Scientist: The target is pyrimidine 5'-nucleotidase from Chloroflexota: MNFNGHHPYQYILFDLDDTLYPEESGLMAAIGERITRYMVQIVGIPADDAPLRRRTYYQRYGTSLRGLMVDFNIEPEDFLAFVHNVNPADFFGPSPPLDFMLHELPLRKVIFTNADAPHSERVLNTLQVRAHFEQIFDAHTVNYITKPDPLAYHKVLAQLGVAGTSCIMVDDKPRNLIPAKDLGMTTILVGNNSGASAAIDYAVPTIFHVEAVIKNLLPVERL

The starting minibinder is: MSSEDRQDIELLVYLLRYLAYVLKNGGSSPAAREAIAEILRQIAPVIERLAERARERRGSSSDSD

Co-folded model of the target and the binder:
Amino acid sequence: MNFNGHHPYQYILFDLDDTLYPEESGLMAAIGERITRYMVQIVGIPADDAPLRRRTYYQRYGTSLRGLMVDFNIEPEDFLAFVHNVNPADFFGPSPPLDFMLHELPLRKVIFTNADAPHSERVLNTLQVRAHFEQIFDAHTVNYITKPDPLAYHKVLAQLGVAGTSCIMVDDKPRNLIPAKDLGMTTILVGNNSGASAAIDYAVPTIFHVEAVIKNLLPVERL
Amino acid sequence: MSSEDRQDIELLVYLLRYLAYVLKNGGSSPAAREAIAEILRQIAPVIERLAERARERRGSSSDSD
């Protein structure tokens, strides 16, 4: 039983990258450069073709990982280790404001990411917010069938043992919120990624606006 | 009130609650003073945006010199 006792919510599922820290940090841009490098140097895709192929894979699958697995049968663990071989501390540091916000949220919190667990641990430890999250649901958890594939969401809900109607999902990608909404989750879009969609219940410019949205969803105790 | 106003007011409430938290737990340490300065730097533009939008809604009355 949570603090309020009368609301349906049990969990907040947080995306990691470009959600708990802003896109402007540059970390995902650095990871993007490593994705291109992997495509060219490891897979052998011509350099002139790699940008278009990244866009095509994003449009078709939501990730380069899925596209490369389908077309080139790459080892997903090797891809993820290669592209996440960056140091988050080069891009941001501890975030006491984020720590405070997470402390003030009266729901159980988990990570739901298309990245791998080692990257997720490094990001959360760099931000100094790791202790707030009970579990990291990473690409391995979902057998590399990642967001926005509906199977990813079903696997996460099954492991949590709850219905989608008990969950709030926070993500920076509108397309990742569509399957969440289809499963009855309350959806919050964070950041500057515009995109009208009936799947987005709330759109806010920063992670720090998320607290107010969540507290307004809790009928009696908003702290 | 616009959705932009609501988001700015809610961010302001969050920043003020965080300021109160830092004052309670950080005391007068140099780290706490740096955090307070940063919070205030974030508060000022939120208030400026709210004030500017309020002035724009009263545009015709602002010319009454």

All structures and binding outcomes here are computed predictions, not laboratory measurements.

Is it correct to say that the binder's Y18I variant outperforms the starting design?

Colleague: No, it is predicted to underperform. Position 18, in the binder's first helix, trades an aromatic ring for a smaller, branched side chain. Neither design can be placed reliably on the target, so contacts cannot explain the drop. The starting design remains the current lead.

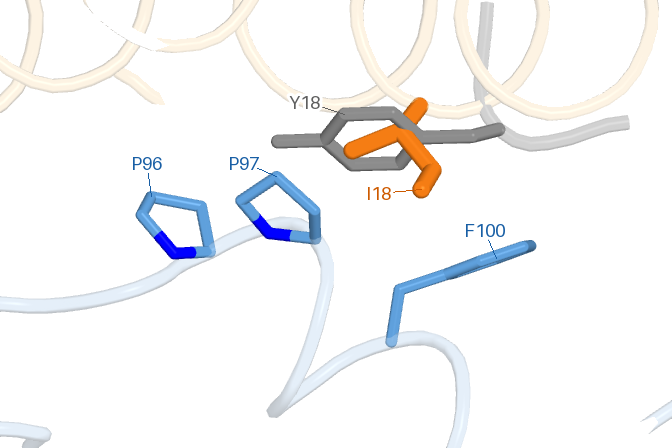
Y18I is shown with the old side chain in gray, the new one in orange, and target residues P96, P97 and F100 in blue. In every panel, a dashed line is a polar contact in that particular model; the text goes by what most predictions agree on, which may be fewer bonds.

Scientist: Does Y14F+Y21H leave affinity intact?

Colleague: Predicted affinity actually increases greatly, and this becomes the current lead. The binder now has a defined pose, with F14 in its first helix nestled against target P97, F100, M101 and F208, and its H21 against target F100. Removing the tyrosine hydroxyl at 14 plausibly suits that nonpolar patch, but the mutations arrive together, so neither gets sole credit.

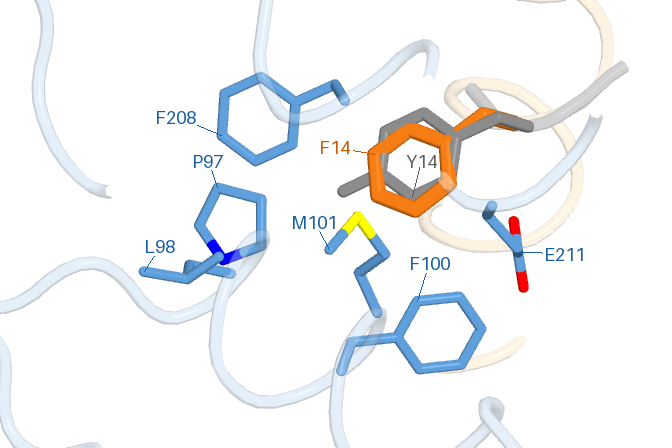
Y14F is shown with target P97, L98, F100, M101, F208 and E211.

Scientist: Is R17K+H21V a poorer binder than the current lead?

Colleague: Yes, far poorer in the predictions. Binder R17 forms salt bridges with target E104 and E211, whereas lysine keeps only the E211 bridge. Both lie near the target's positive K215, and positions 17 and 21 still touch target F100. Arginine's broad charged group may span the glutamates better, though losing the histidine ring could also matter.

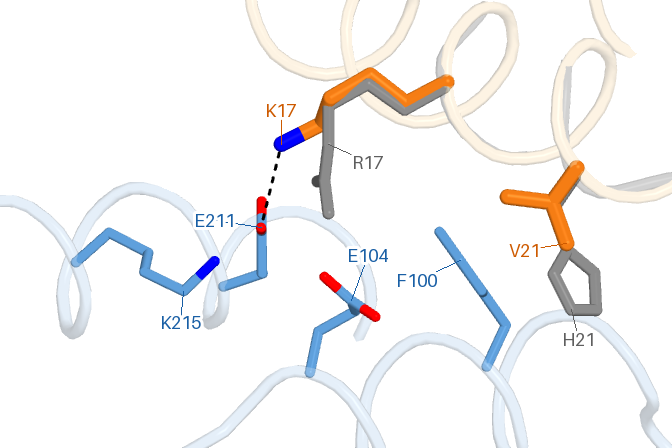
R17K+H21V is shown with target F100, E104, E211 and K215.

Scientist: Does F14W outperform the current lead?

Colleague: No, it is predicted to underperform badly. Tryptophan gains a hydrogen bond to target E211 but loses target M101. Binder Q7, E10 and R17 also lose their packing against target H209, A212 and F100, respectively. The larger ring probably keeps the helix from seating closely.

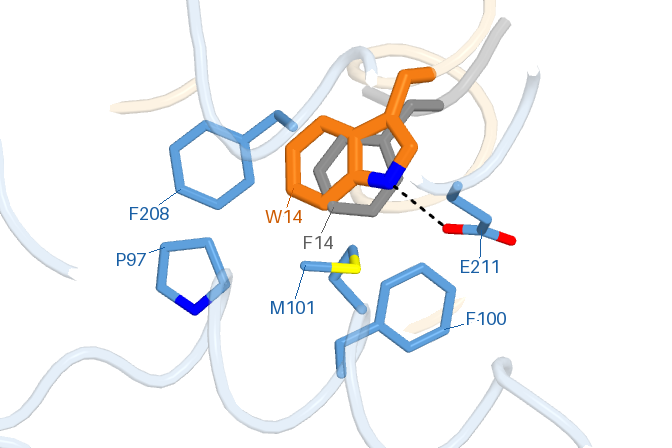
F14W is shown with target P97, F100, M101, F208 and E211.

Scientist: Does R17Y+Y18I preserve affinity?

Colleague: No, computed affinity drops steeply. In the current lead, R17 pairs with the target glutamates and Y18 covers target P96, P97 and F100. The variant sits somewhere else, with Y17 against target K155, A158 and Q159, and I18 against target L151, H154 and K155. Removing the charge and the neighboring ring together may leave too little to hold the original site.

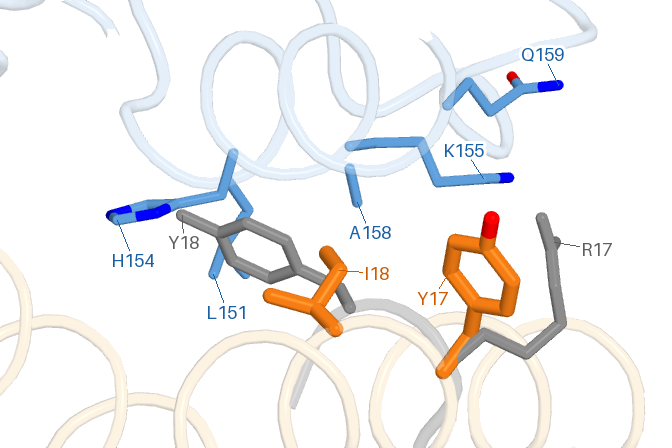
R17Y+Y18I is shown with the old binder laid onto the new pose, beside target L151, H154, K155, A158 and Q159.

Scientist: Is F14V a poorer binder than the current lead?

Colleague: Yes, it is expected to be much poorer, and no reliable pose emerges. Valine is hydrophobic too, but presumably too short to fill the space that phenylalanine occupies among target P97, F100, M101 and F208.

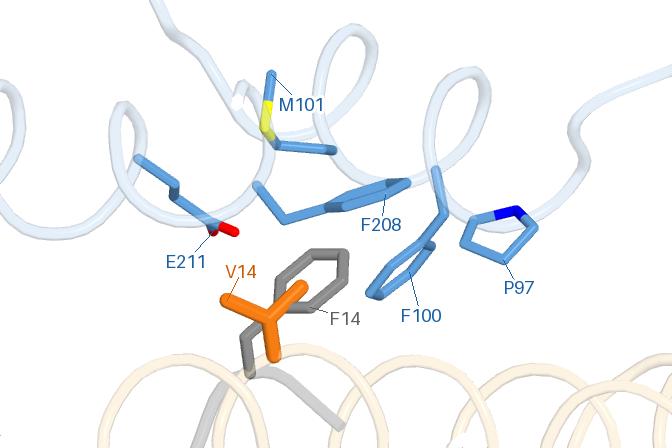
F14V is shown with target P97, F100, M101, F208 and E211.

Scientist: Is it correct to say that E10V outperforms the current lead?

Colleague: Correct, it is predicted to bind better, and it becomes the current lead, keeping F14 and H21. In the binder's first helix, the glutamate lies against target A212 without forming a salt bridge, while valine rests on target H209. A compact nonpolar group may fit there more easily than a charge that prefers water.

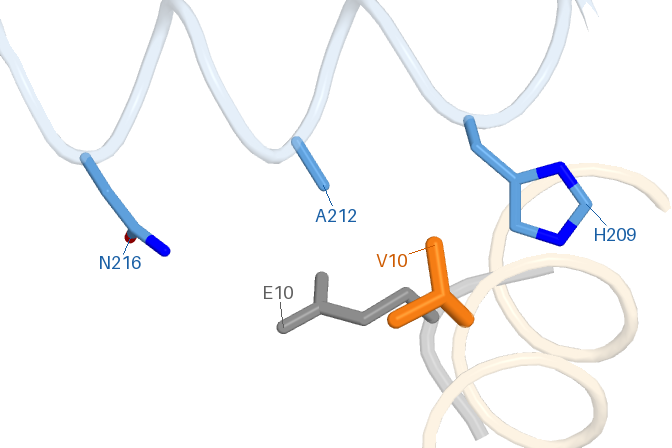
E10V is shown with target H209, A212 and N216.

Scientist: Does F14K leave affinity intact?

Colleague: No, modelled affinity falls sharply. Lysine forms salt bridges with target E104 and E211, but approaches the target's like-charged K215 and retains only F100 from the nonpolar patch. The binder shifts, and its Q7 loses target P205 and H209. Binder D8 and Y18 gain hydrogen bonds to target H209 and the P96 backbone, respectively, and binder L11 meets target F208. These gains apparently cannot replace the buried ring.

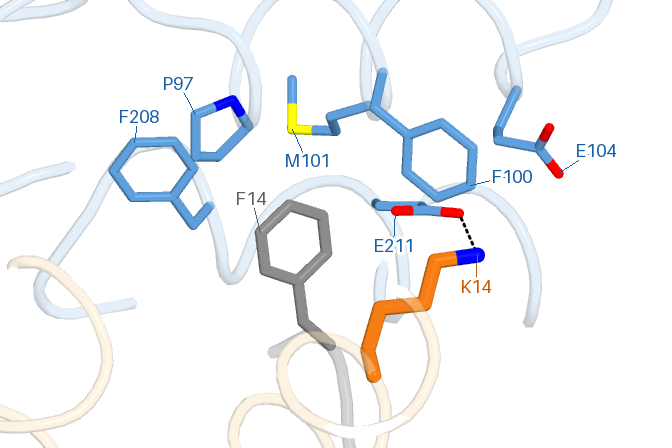
F14K is shown with target P97, F100, M101, E104, F208 and E211.

Scientist: Is V10N+F14K a weaker binder than the current lead?

Colleague: Yes, far weaker by prediction. Polar side chains replace both the valine against target H209 and the ring in the nonpolar patch, and the binder's placement becomes uncertain. F14K is already very damaging alone, so the asparagine's share is unclear.

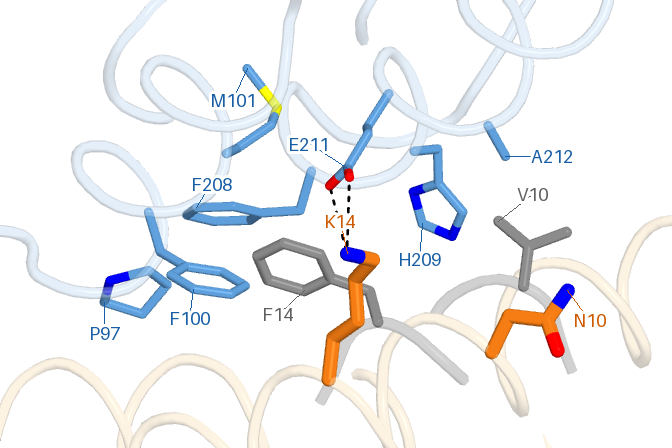
V10N+F14K is shown with target P97, F100, M101, F208, H209, E211 and A212.

Scientist: Does Q7D+I9L outperform the current lead?

Colleague: No, predicted performance is on par. Both positions are in the binder's first helix. Aspartate gives up glutamine's packing against target H209 but still touches target P205. The hydrogen bond to H209 survives, and since it uses the binder's backbone, it need not depend on glutamine. Position 9 makes no lasting target contact either way. Neither mutation is kept.

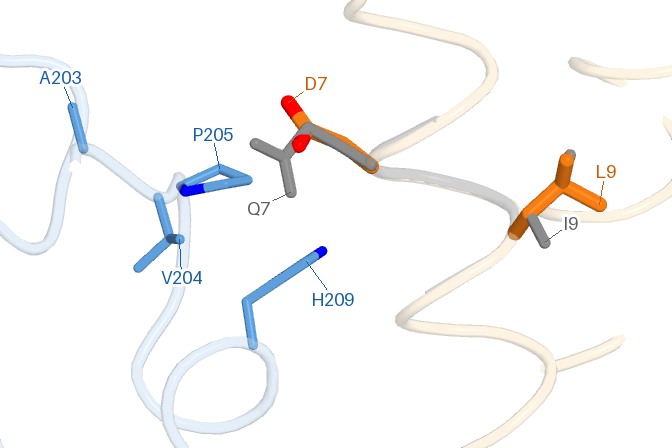
Q7D+I9L is shown with target A203, V204, P205 and H209.

Scientist: Does Q7D alone leave affinity intact?

Colleague: Yes, computed affinity is intact, and the current lead stands. Contact with target P205 and the backbone hydrogen bond to target H209 again persist. This suggests that the longer glutamine's extra packing adds little, and that a negative charge is tolerated here.

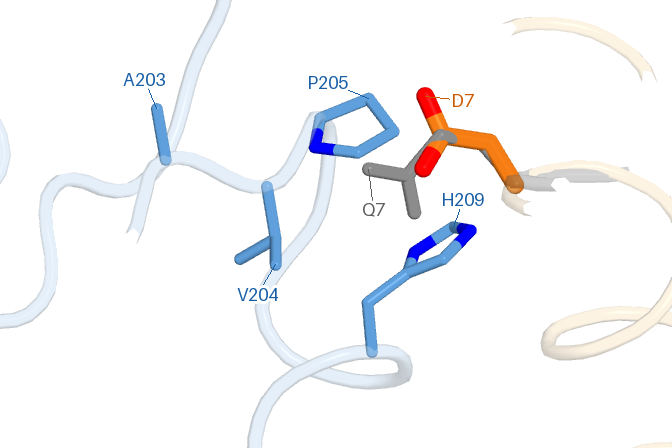
Q7D is shown with target A203, V204, P205 and H209.

Scientist: Is S3R+Q7D a poorer binder than the current lead?

Colleague: No, it is predicted to be equivalent, and it is not carried forward. Near the start of the binder's first helix, S3 has no stable target contact, and the much longer arginine only grazes target A203, which offers no opposite charge. Binder D7 behaves as before.

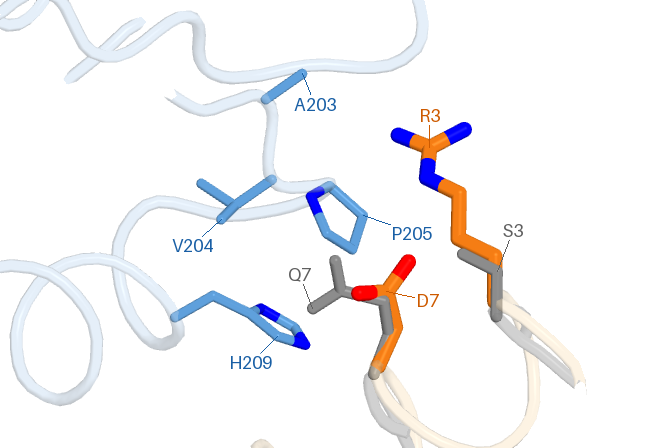
S3R+Q7D is shown with target A203, V204, P205 and H209.

Scientist: Would you say F14M+H21A outperforms the current lead?

Colleague: No, it is predicted to underperform by a wide margin. Methionine leaves the nonpolar patch for target E211, while alanine still touches target F100. As the binder shifts, its Q7 gains a hydrogen bond to target H209, its L11 reaches target F208, and its Y18 trades target P96 for M101. Binder R17 stops resting on target F100. Losing either ring could contribute.

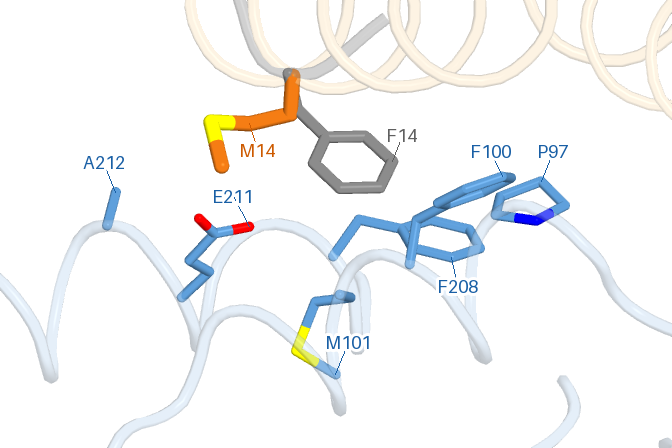
F14M is shown with target P97, F100, M101, F208, E211 and A212.

Scientist: Does V10W+H21I preserve affinity?

Colleague: No, predicted affinity drops greatly, and there is no dependable pose to inspect. Tryptophan may be too bulky where valine meets target H209, or isoleucine may be a poor substitute for histidine against target F100. This pair cannot separate those possibilities.

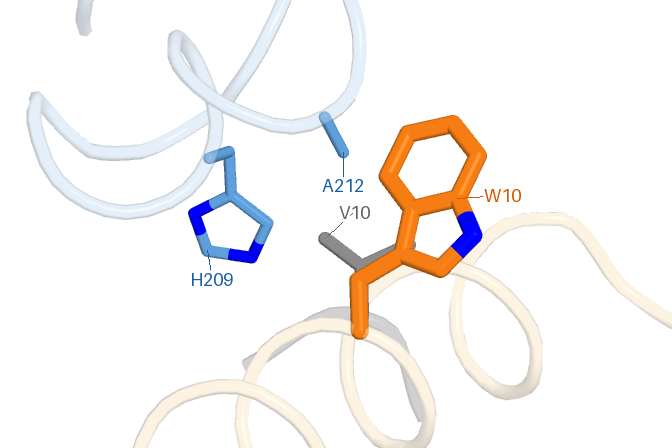
V10W is shown with the variant laid onto the earlier design's pose, beside target H209 and A212.

Scientist: Is Q7D+S28E a weaker binder than the current lead?

Colleague: No, its modelled binding is equivalent, so the current lead stays. Binder D7 keeps its usual contacts with target P205 and H209. Position 28 lies in a binder loop, where neither serine nor glutamate engages the target consistently, which probably explains why the added charge matters little.

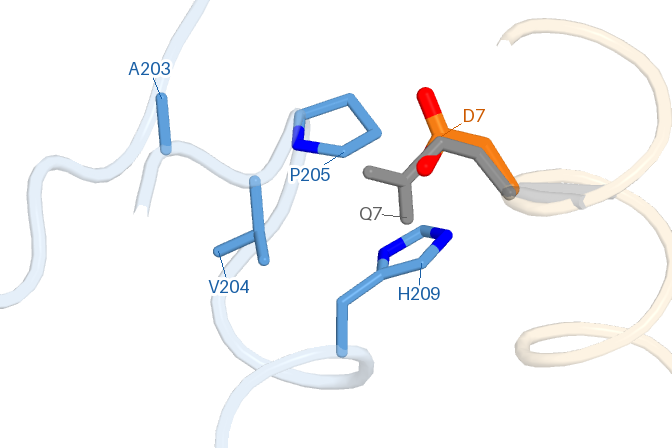
Q7D is shown beside target A203, V204, P205 and H209.

Scientist: Does F14M on its own outperform the current lead?

Colleague: No, it falls far behind in the predictions, even with binder H21 present. Methionine reaches target F208 but loses P97, F100 and M101. A flexible nonpolar chain seems unable to reproduce the broad, flat surface of a phenyl ring.

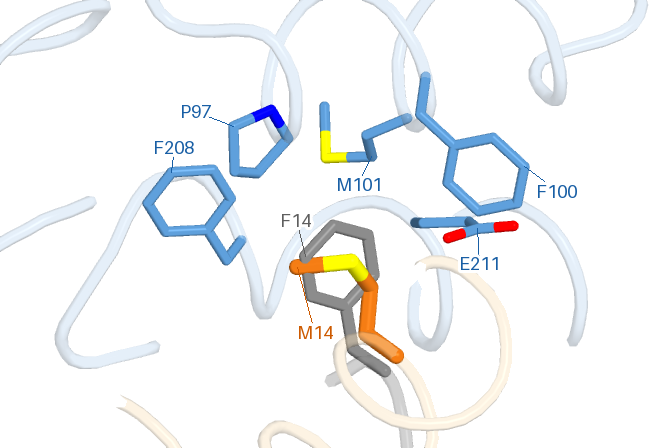
F14M is shown with target P97, F100, M101, F208 and E211.

Scientist: Does R58A leave affinity intact?

Colleague: Yes, expected affinity is about the same. Position 58 is in the binder's second helix, and neither side chain maintains contact with the target, so removing the charge appears to cost the interface little. The mutation is not kept.

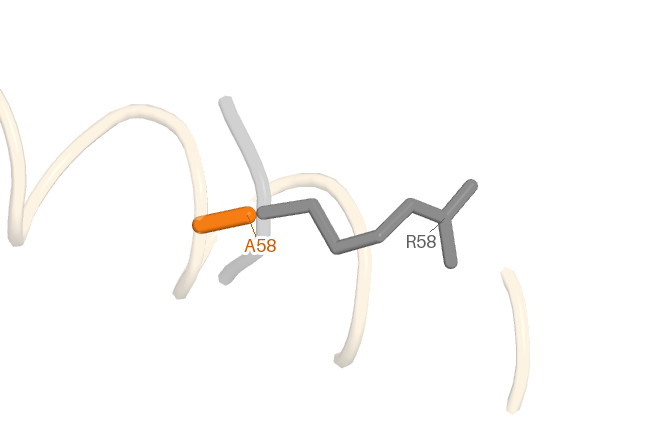
R58A is shown with no target residue close enough to be drawn.

Scientist: Is Q7D+A35L a poorer binder than the current lead?

Colleague: No, it is predicted to be an equivalent binder, and it is not adopted. Binder D7 again retains target P205 and the backbone hydrogen bond to target H209. From the second helix, leucine reaches target P96, where alanine has no sustained contact, but the added packing brings no evident gain.

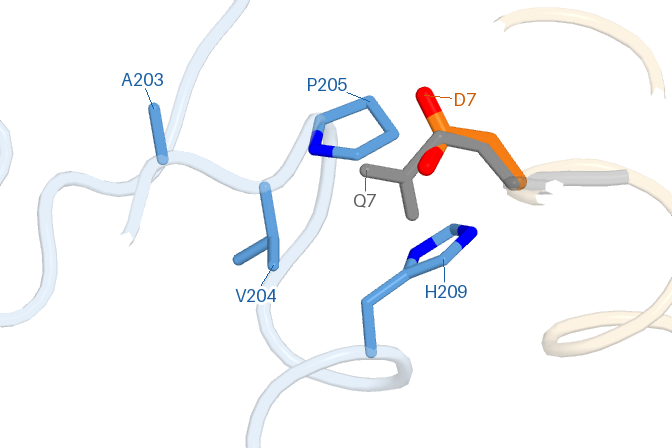
Q7D is shown with target A203, V204, P205 and H209.

Scientist: Which design comes out best overall?

Colleague: The one carrying E10V+Y14F+Y21H. It is predicted to bind far better than the start, with a confidently modelled interface: MSSEDRQDIVLLVFLLRYLAHVLKNGGSSPAAREAIAEILRQIAPVIERLAERARERRGSSSDSD

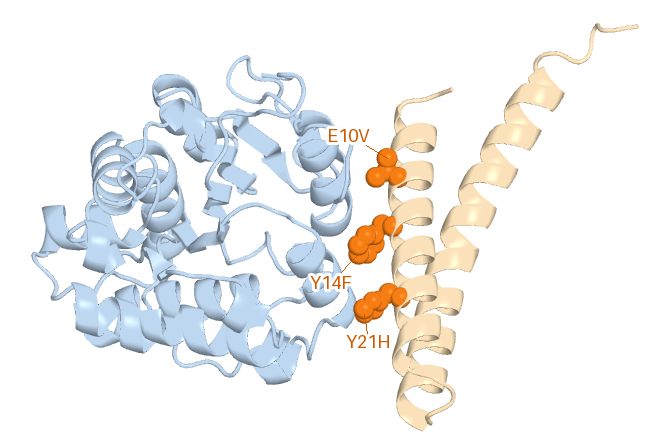
The whole final complex is shown with the target in pale blue, the binder in pale orange, and side chains that differ from the start as orange spheres.

Scientist: What does this target want from a binder?

Colleague: The predictions favor one face of the binder's first helix, centered on phenylalanine at 14 against target P97, F100, M101 and F208. Shape appears to matter as well as hydrophobicity, since tryptophan, valine, methionine and lysine each do far worse there.

Around it, they favor a compact nonpolar residue, valine, over glutamate at 10, joining binder L11 against target H209. The best design also has arginine at 17 bridging target E104 and E211, tyrosine at 18 over target P96, P97 and F100, and histidine at 21 against target F100. A long positive side chain at 17 and rings at 18 and 21 look worth keeping, though once a pose is established they change only alongside other mutations, and L11 is never varied.

Binder position 7 accepts glutamine or aspartate, keeping its backbone hydrogen bond to target H209, and the mutations at 3, 9, 28, 35 and 58 show little effect. Above all, the predictions argue against trading the snug ring at 14 for a new hydrogen bond or salt bridge.